# Nanobody substitutions against a Geomicrobium transcription regulator

The target was a transcription regulator from an unclassified Geomicrobium, possibly a single domain of it.

Target sequence: MDQRYGRLTRQELLREVTTLTERARKAEQKGMLSEFEVYERKKTIAQSYLLDRKQYEPGKRYEIQGEDQGSLLISYMNGVFAWGYRDGETDLTAIPISLLKRHAT

Starting nanobody, numbered sequentially along the chain: QVQLVESGGGLVQAGGSLRLSCAASGITYPIFSMGWYRQAPGKERELVAGIRWSDGYTYYADSVKGRFTISRDNAKNTVYLQMNSLKPEDTAVYYCAADLFDPSGEYYWGQGTQVTVSS

Predicted complex (target, then binder):
């Protein structure tokens, strides 16, 4: 249940992110790449719970982190996922807010 | 529903090259990573190469480092595997895989494409 991060304190979330970061690094160094991917994905979700989701507003467009990832026009929020449309797409998709830049464009 | 469609497999002589492609469709959650696994007869499926979708970070099994290159086209939700300096031990079925931020936690797989390297 990935939603259990909603029950953690900020300090517990910060410890979780630290733990996942260390586990991901060790998994990668040991060549355990499937585990590496899982730890990195969980870290991305946990990092979303550390952000102020009220700063991600329906009707506004936010750039997606990374190079050439485009932006998301937010239709609504569900937990730490912003639901909306990526540039040029007609299908609704969800993006965890840790993958969005903080300011609307 | 998510579909992964591979292409590019085939028969090649040792020392040769092949390029695999995998296009994803039906995506309703963002891609965390995409990559390639392979399975030879009698062996466990192993991760060959992966690419993290947010920033393009790549990672490789030690057995293919320096010979294989993974890349992507974000706009097409497509991942590529350039396989150079192929060896008989690279013979396997190669599977495209996608790890999404899907709440179900499911890992998505293509049907596989055969790569055969003759000596």
């Amino acid at each position: 249940m990935d939603q259990r991060y909603g029950r953690l304190t900020r300090q517990e979330l910060l410890r979780e992110v630290t733990t996942l970061t260390e586990r991901a690094r060790k998994a990668e160094q040991k060549g355990m790449l499937s585990e590496f991917e899982v730890y990195e994905r969980k870290k991305t979700i946990a990092q979303s719970y550390l952000l102020d989701r009220k700063q991600y507003e329906p009707g506004k467009r936010y750039e997606i982190q990374g190079e050439d990832q485009g932006s998301l026009l937010i239709s609504y929020m569900n937990g730490v996922f912003a639901w909306g449309y990526r540039d040029g797409e007609t299908d609704l998709t969800a993006i965890p807010i840790s993958l969005l830049k903080r300011h609307a464009t | 529903q998510v579909q992964l469609v591979e292409s590019g497999g085939g028969l090649v002589q040792a020392g040769g090259s092949l390029r695999l492609s995998c296009a994803a469709s039906g995506i309703t959650y963002p891609i965390f990573s995409m990559g390639w696994y392979r399975q030879a007869p009698g062996k466990e499926r192993e991760l060959v190469a992966g690419i993290r979708w947010s920033d393009g970070y790549t990672y490789y099994a030690d057995s293919v480092k320096g010979r294989f290159t993974i890349s992507r086209d974000n706009a097409k939700n497509t991942v590529y595997l350039q396989m150079n300096s192929l060896k008989p031990e690279d013979t396997a079925v190669y599977y495209c895989a996608a790890d999404l931020f899907d709440p179900s936690g499911e890992y998505y797989w293509g049907q596989g494409t055969q790569v055969t390297v003759s000596s």

All structures and binding outcomes here are computational predictions, and none was measured.

## Mutant 1: S54T

The binder's S54, in CDR2, only grazed the target's Q65, G66, E67, Q69 and L99. With threonine there, the design ranked worse and was set aside. T54 packed against target L99, so the contacts offered no clear explanation, though a side chain branched so near the backbone may suit this loop poorly.

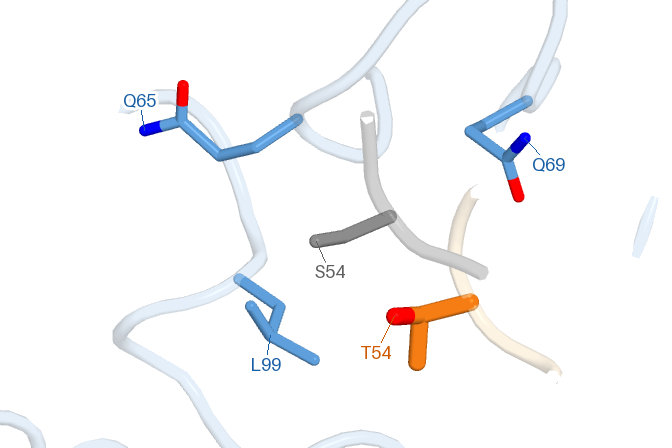
S54T beside target Q65, Q69 and L99, with the old side chain gray, the new one orange and target residues blue. Only one of the repeated predictions is pictured each time, with dashes for its possible hydrogen bonds; the text follows the consensus of the predictions, so the two can differ.

## Mutant 2: Y57L, Y59W, F101N

In CDR2, Y57 and Y59 lay against the target's E28, L33, F36 and E37, hydrogen-bonding to the glutamates. In CDR3, F101 sat among target R41, T44, I45, P96 and L99. The triple mutant ranked far worse, with no reliable pose, and was dropped. Polar asparagine was probably a poor match for the largely nonpolar site around F101, but either tyrosine substitution could have contributed.

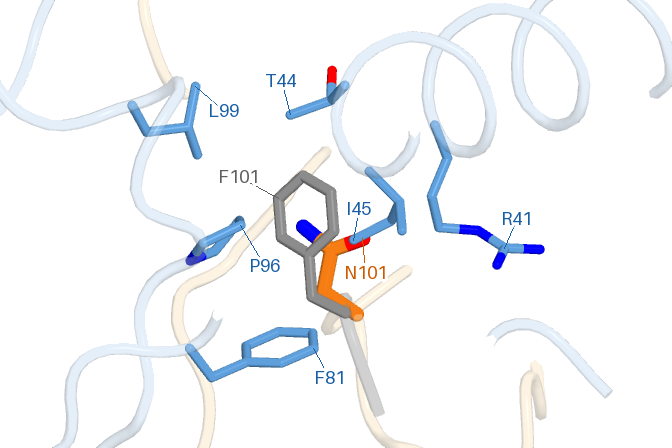
F101N laid onto the earlier pose, with target R41, T44, I45, F81, P96 and L99.

## Mutant 3: F32N

F32, in CDR1, rested on the target's helical residues E37, E40 and R41. The modelled interface improved greatly, making this the best design so far. N32 hydrogen-bonded to the backbone of E37 and still packed on R41. Nearby, binder T28 and Y29 gained packing on target W83 and F81, while binder R52 lost its salt bridge to E40. The benefit may have come from this resettling as much as from the new bond.

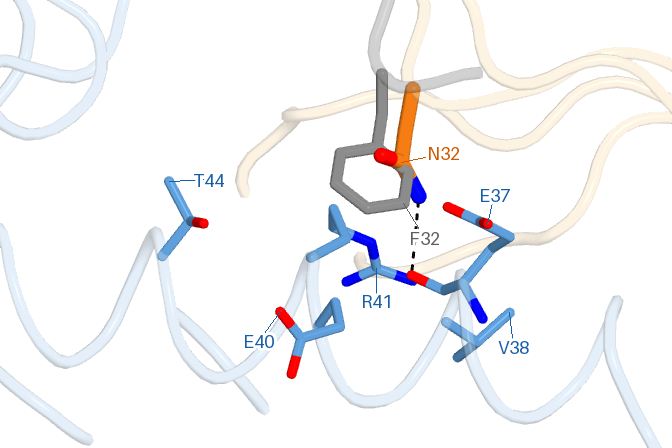
F32N with target E37, V38, E40, R41 and T44.

## Mutant 4: S54H, D55W, P103Q

The binder's S54 made a backbone hydrogen bond with target E67, which D55 only brushed, and P103 in CDR3 packed on target Q3 and F81. The mutant was predicted to bind worse than the F32N design and was not kept. H54 and W55 added contacts around target Q65, G66 and L99, but Q103 hardly reached F81, and binder R52 lost a salt bridge to E37. The added bulk may have shifted CDR2 at a cost greater than the gain.

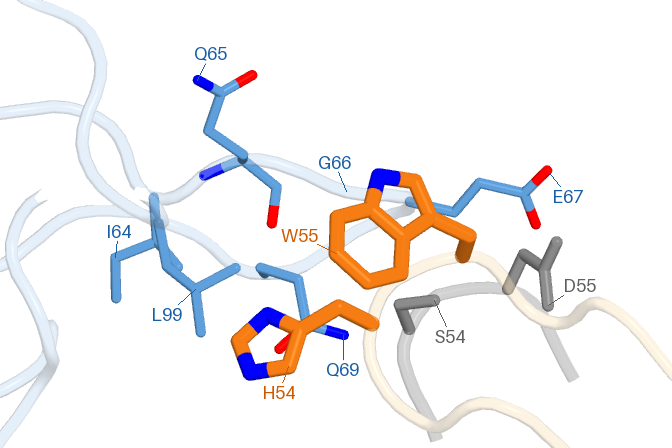
S54H and D55W with target I64, Q65, G66, E67, Q69 and L99.

## Mutant 5: Y59A, P103V, Y107F

In the F32N design, Y59 packed on target L33, S34 and E37, P103 on Q3 and F81, and Y107 on V38. The substitutions ranked far worse and were discarded. No dependable pose emerged, so the cause was unclear, though disturbing CDR2 and CDR3 together may have removed too much support.

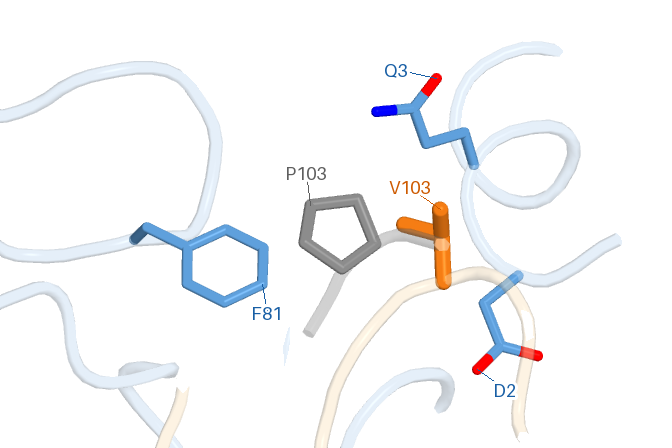
P103V laid onto the earlier pose, with target D2, Q3 and F81.

## Mutant 6: P30Q, N32F, L100A

The binder's P30 lay on target I95 and P96, N32 bonded to the backbone of E37, and the backbone of L100 bonded to R41. This combination ranked better and became the best design so far. Q30 hydrogen-bonded to target R86, packed on I95 and made a backbone bond with A94. The restored F32 again covered E37, E40 and R41, while A100 only skimmed R41. Unlike proline, glutamine has a backbone NH to offer a target strand, a plausible source of the gain, although it was not tested alone.

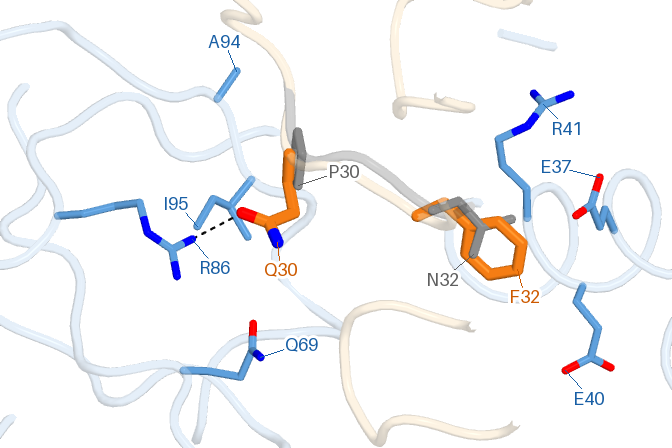
P30Q and N32F with target E37, E40, R41, Q69, R86, A94 and I95.

## Mutant 7: Y29H, F32M, S104D

Binder Y29 packed on target F81, W83 and A94, F32 covered E37, E40 and R41, and S104 grazed M1. The ranking hardly moved, and the mutant 6 design stayed. H29 and M32 kept the same partners, while D104 made no steady contact. Another ring at 29 and a flexible nonpolar chain at 32 apparently covered those surfaces well enough.

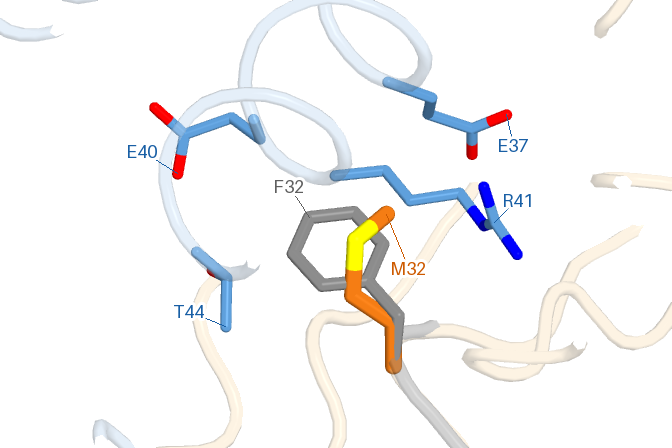
F32M with target E37, E40, R41 and T44.

## Mutant 8: Q30P, D99L, S104D

The binder's Q30 engaged target R86, A94 and I95, and S104 brushed M1. Its D99 formed a salt bridge with target R41 but sat near the like-charged E37. The modelled interface deteriorated, so none of the three was kept. Binder L99 packed on E37 and R41, and D104 found no partner. P30 merely packed on A94, and the backbone bonds to A94 from both positions 28 and 30 disappeared. Lost pairing with that strand was the likeliest cause.

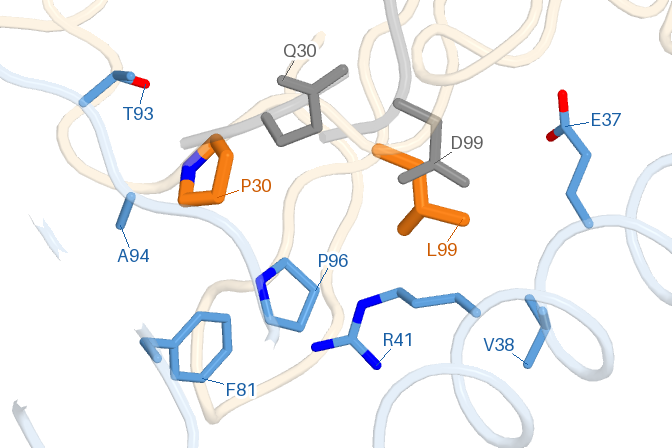
Q30P and D99L with target E37, V38, R41, F81, T93, A94 and P96.

## Mutant 9: S33V, F101L, D102S

Binder S33 hydrogen-bonded to target E37, F101 filled the site lined by R41, T44, I45, F81, P96 and L99, and D102 had no steady partner. Predicted binding was about the same, and the mutant was not adopted. V33 packed on E37, and S102 grazed I45 and F81. L101 lost target F81 and L99 but held the rest, suggesting that a smaller hydrophobic residue could serve.

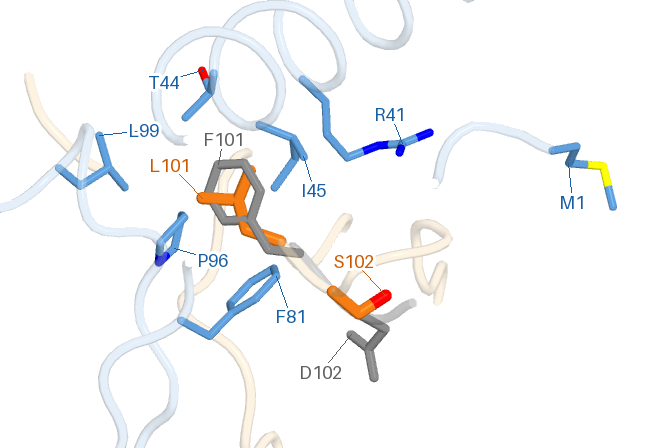
F101L and D102S with target M1, R41, T44, I45, F81, P96 and L99.

## Mutant 10: D99L, S104G, Y107R

All three positions were in CDR3, where D99 lay between target R41 and E37, S104 brushed M1, and Y107 hydrogen-bonded to E37. The mutant was predicted to bind better and took over as the best design so far. R107 formed a salt bridge with E37 and bonded to the side chain and backbone of target S34. Binder L99 packed on E37 and R41, the backbones of A100 and D102 bonded to R41, and G104 still only brushed M1. Removing a negative charge near E37 while adding a positive one probably helped, though the credit could not be divided.

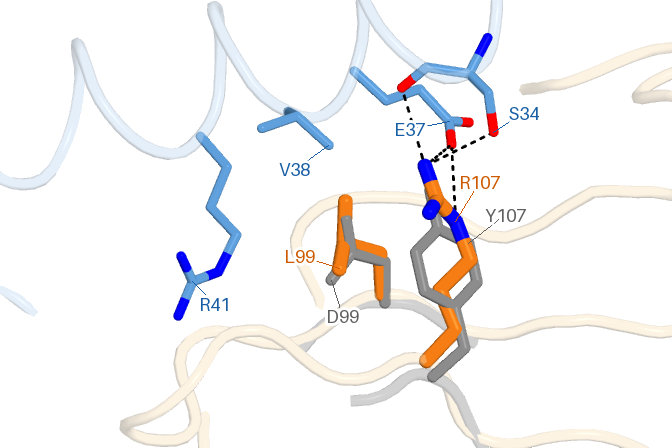
D99L and Y107R with target S34, E37, V38 and R41.

## Mutant 11: G105T

G105, in CDR3, made only glancing contact with target R41. Threonine left the ranking essentially unchanged and was not retained. It touched R41 just as lightly, although the backbone of binder F101 gained a bond to that arginine. The position seemed peripheral.

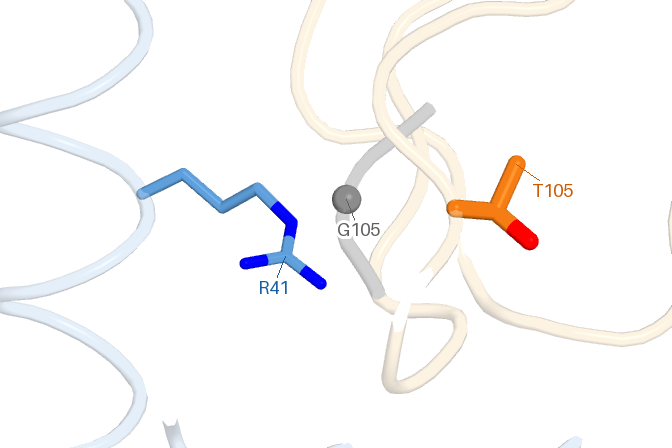
G105T with target R41.

## Mutant 12: F32Y, Y57R, L99N

The binder's F32 covered target E37, E40 and R41, Y57 bonded to E28 and packed on E28 and F36, and its L99 lay on E37 and R41. This mutant ranked worse than mutant 10 and was dropped. Y32 bonded to E40 but left R41, R57 made a salt bridge with E28 but left F36, and N99 scarcely reached either partner. The new polar bonds evidently did not repay the lost packing.

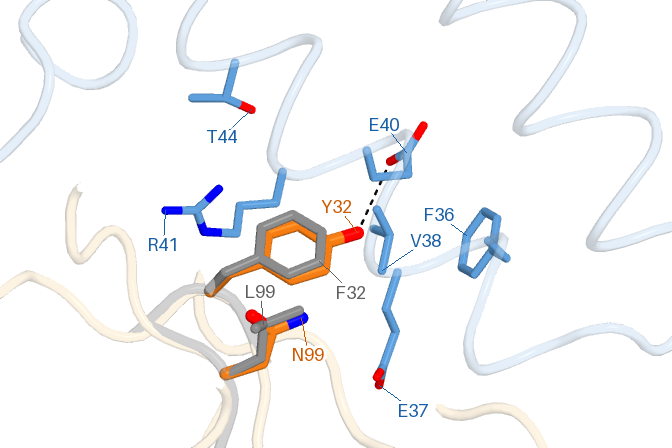
F32Y and L99N with target F36, E37, V38, E40, R41 and T44.

## Mutant 13: Q30L, S33N, W53H

Binder Q30 bonded to target R86 and A94, S33 to E37, and the backbone of W53 to Q69. The modelled interface was about as good as before, so mutant 10 stayed. N33 packed on E37, and H53 only grazed Q69. L30 gave up the R86 bond but kept the A94 backbone bond and packing on I95, suggesting that the main chain mattered more at 30 than the glutamine amide.

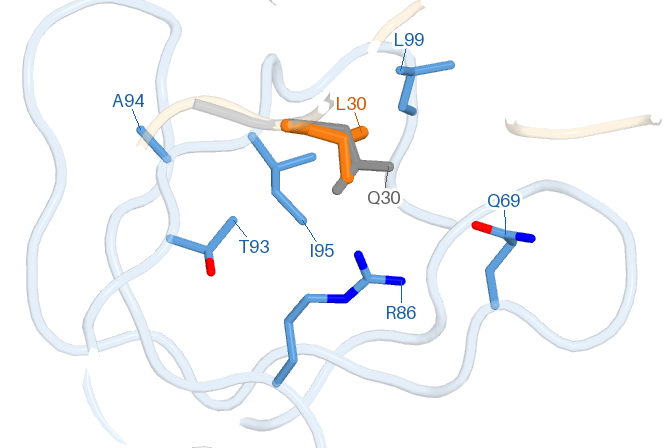
Q30L with target Q69, R86, T93, A94, I95 and L99.

## Mutant 14: Y59S

The binder's Y59 packed on target L33, F36 and E37 and hydrogen-bonded to E37. Serine ranked about the same and was not carried forward. S59 touched only L33, so the tyrosine's many contacts seemed dispensable in this design, perhaps because binder R107 also held E37.

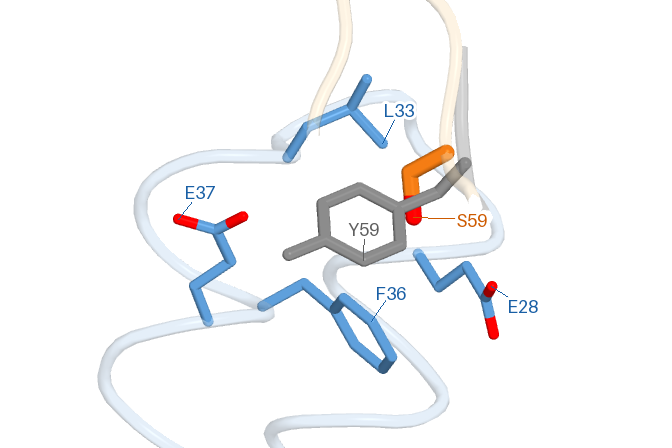
Y59S with target E28, L33, F36 and E37.

## Mutant 15: F32Y, F101Y, E106L

Binder F32 lay on target E37, E40 and R41, F101 occupied its site by I45 and P96, and E106 had no steady contact. Predicted binding held level, leaving mutant 10 in place. Y32 bonded to E40 but lost R41, Y101 bonded to T44 but lost F81, and L106 found no partner. Each hydroxyl seemed an even trade, which shifted suspicion for mutant 12 toward Y57R and L99N.

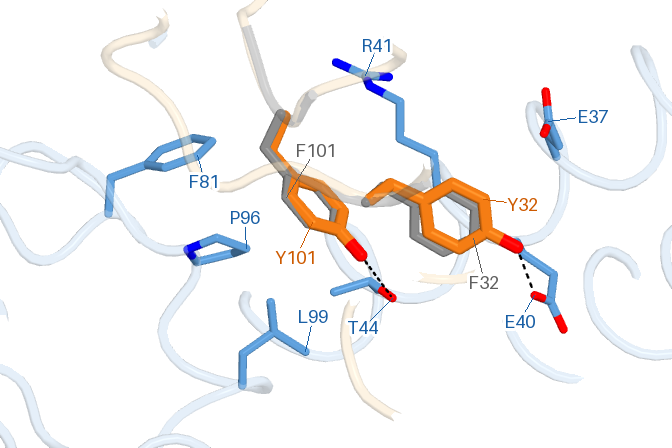
F101Y and F32Y with target E37, E40, R41, T44, F81, P96 and L99.

## Mutant 16: R52K, S54D, Y59L

In CDR2, R52 formed a salt bridge with target E40, S54 made a backbone bond with E67, and Y59 covered L33, F36 and E37. The mutant ranked on a par with the best design so far and did not replace it. K52 kept the bridge, D54 kept the backbone bond, and L59 packed on the same patch plus E28. Preserving these interactions probably explained the tie.

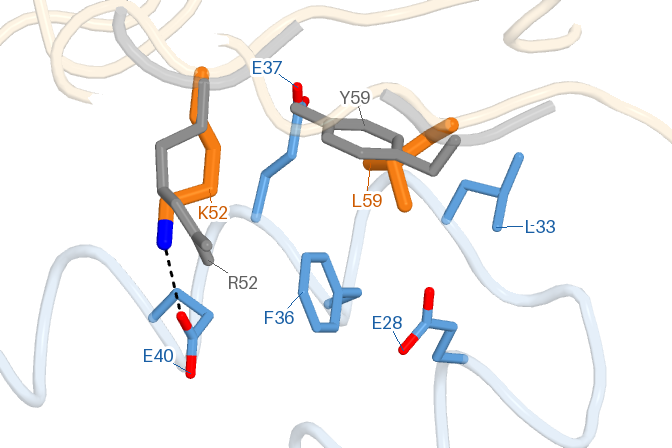
Y59L and R52K with target E28, L33, F36, E37 and E40.

## Mutant 17: Y59L, L99A, G105N

The binder's Y59 lay on target L33, F36 and E37, its L99 packed on E37 and R41, and G105 grazed R41. The modelled interface deteriorated, and the mutant was set aside. L59 packed on E28, L33 and F36, but A99 and N105 had no steady contacts, and binder R107 lost its bond to the S34 backbone. Since Y59L and a threonine at 105 had been tolerated, the shortened side chain at 99 was the main suspect.

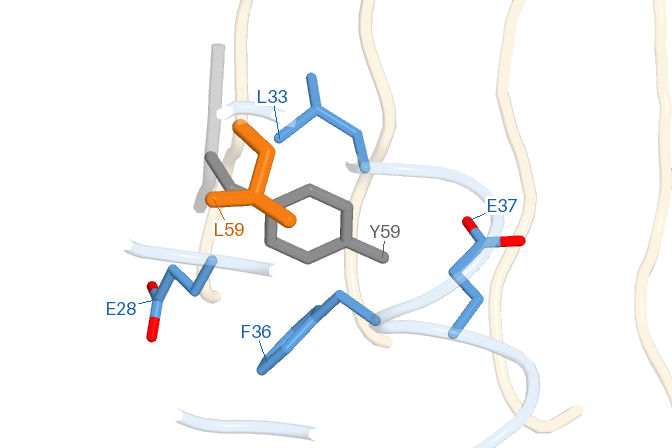
Y59L with target E28, L33, F36 and E37.

## Mutant 18: G50N, L99F, F101D

G50, in CDR2, brushed target E37, the binder's L99 packed on E37 and R41, and F101 filled the site between the target's R41 helix and P96. The mutant was predicted to bind far worse and was discarded. N50 still only brushed E37, and F99 added packing on V38, but D101 kept only P96. A short, charged side chain in that largely nonpolar site was probably the main cost.

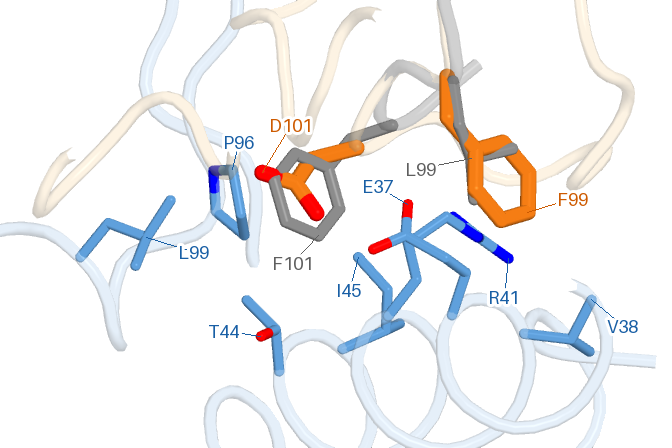
F101D and L99F with target E37, V38, R41, T44, I45, P96 and L99.

## The resulting design

Mutant 10 was the best overall, ranking far better than the start with a confidently predicted interface. It carried P30Q, D99L, L100A, S104G and Y107R, with F32 restored.

Final sequence: QVQLVESGGGLVQAGGSLRLSCAASGITYQIFSMGWYRQAPGKERELVAGIRWSDGYTYYADSVKGRFTISRDNAKNTVYLQMNSLKPEDTAVYYCAALAFDPGGERYWGQGTQVTVSS

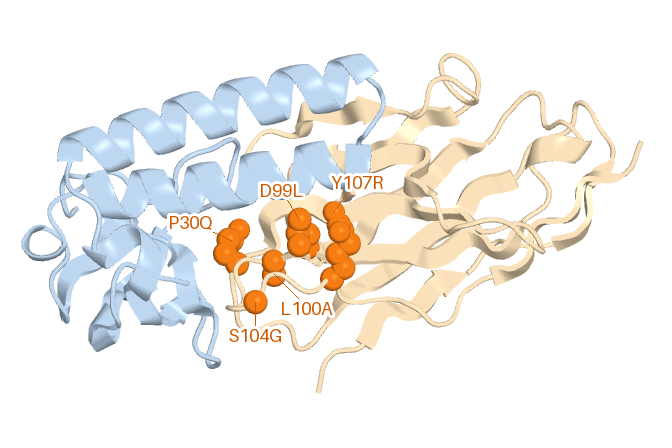
The whole final complex, with the target pale blue, the binder pale orange and side chains differing from the start as orange spheres.

## What this target wants from a binder

The predictions favored a sizeable hydrophobic or aromatic side chain at binder position 101, against target R41, T44, I45 and P96. Phenylalanine, leucine and tyrosine all served, while asparagine and aspartate appeared only in mutants that ranked far worse.

Around target E37 and R41, they favored leucine at binder 99 together with arginine at 107, combining packing with charge complementarity. Binder 32 accepted phenylalanine, methionine or tyrosine, and asparagine was a large gain in the starting design, so its preference probably depended on its neighbours.

In CDR1, the models favored a ring at 29 against target F81 and W83, and a non-proline residue at 30 whose backbone could pair with A94. In CDR2, the best design kept a positive charge at 52 for target E40 and tyrosine at 57 for E28 and F36, while 59 tolerated serine or leucine.

The choices to avoid, on these predictions, were proline at 30, short or polar residues at 99 and 101, and threonine or added bulk around 54. Most of these lessons came from combined substitutions and remain inferences.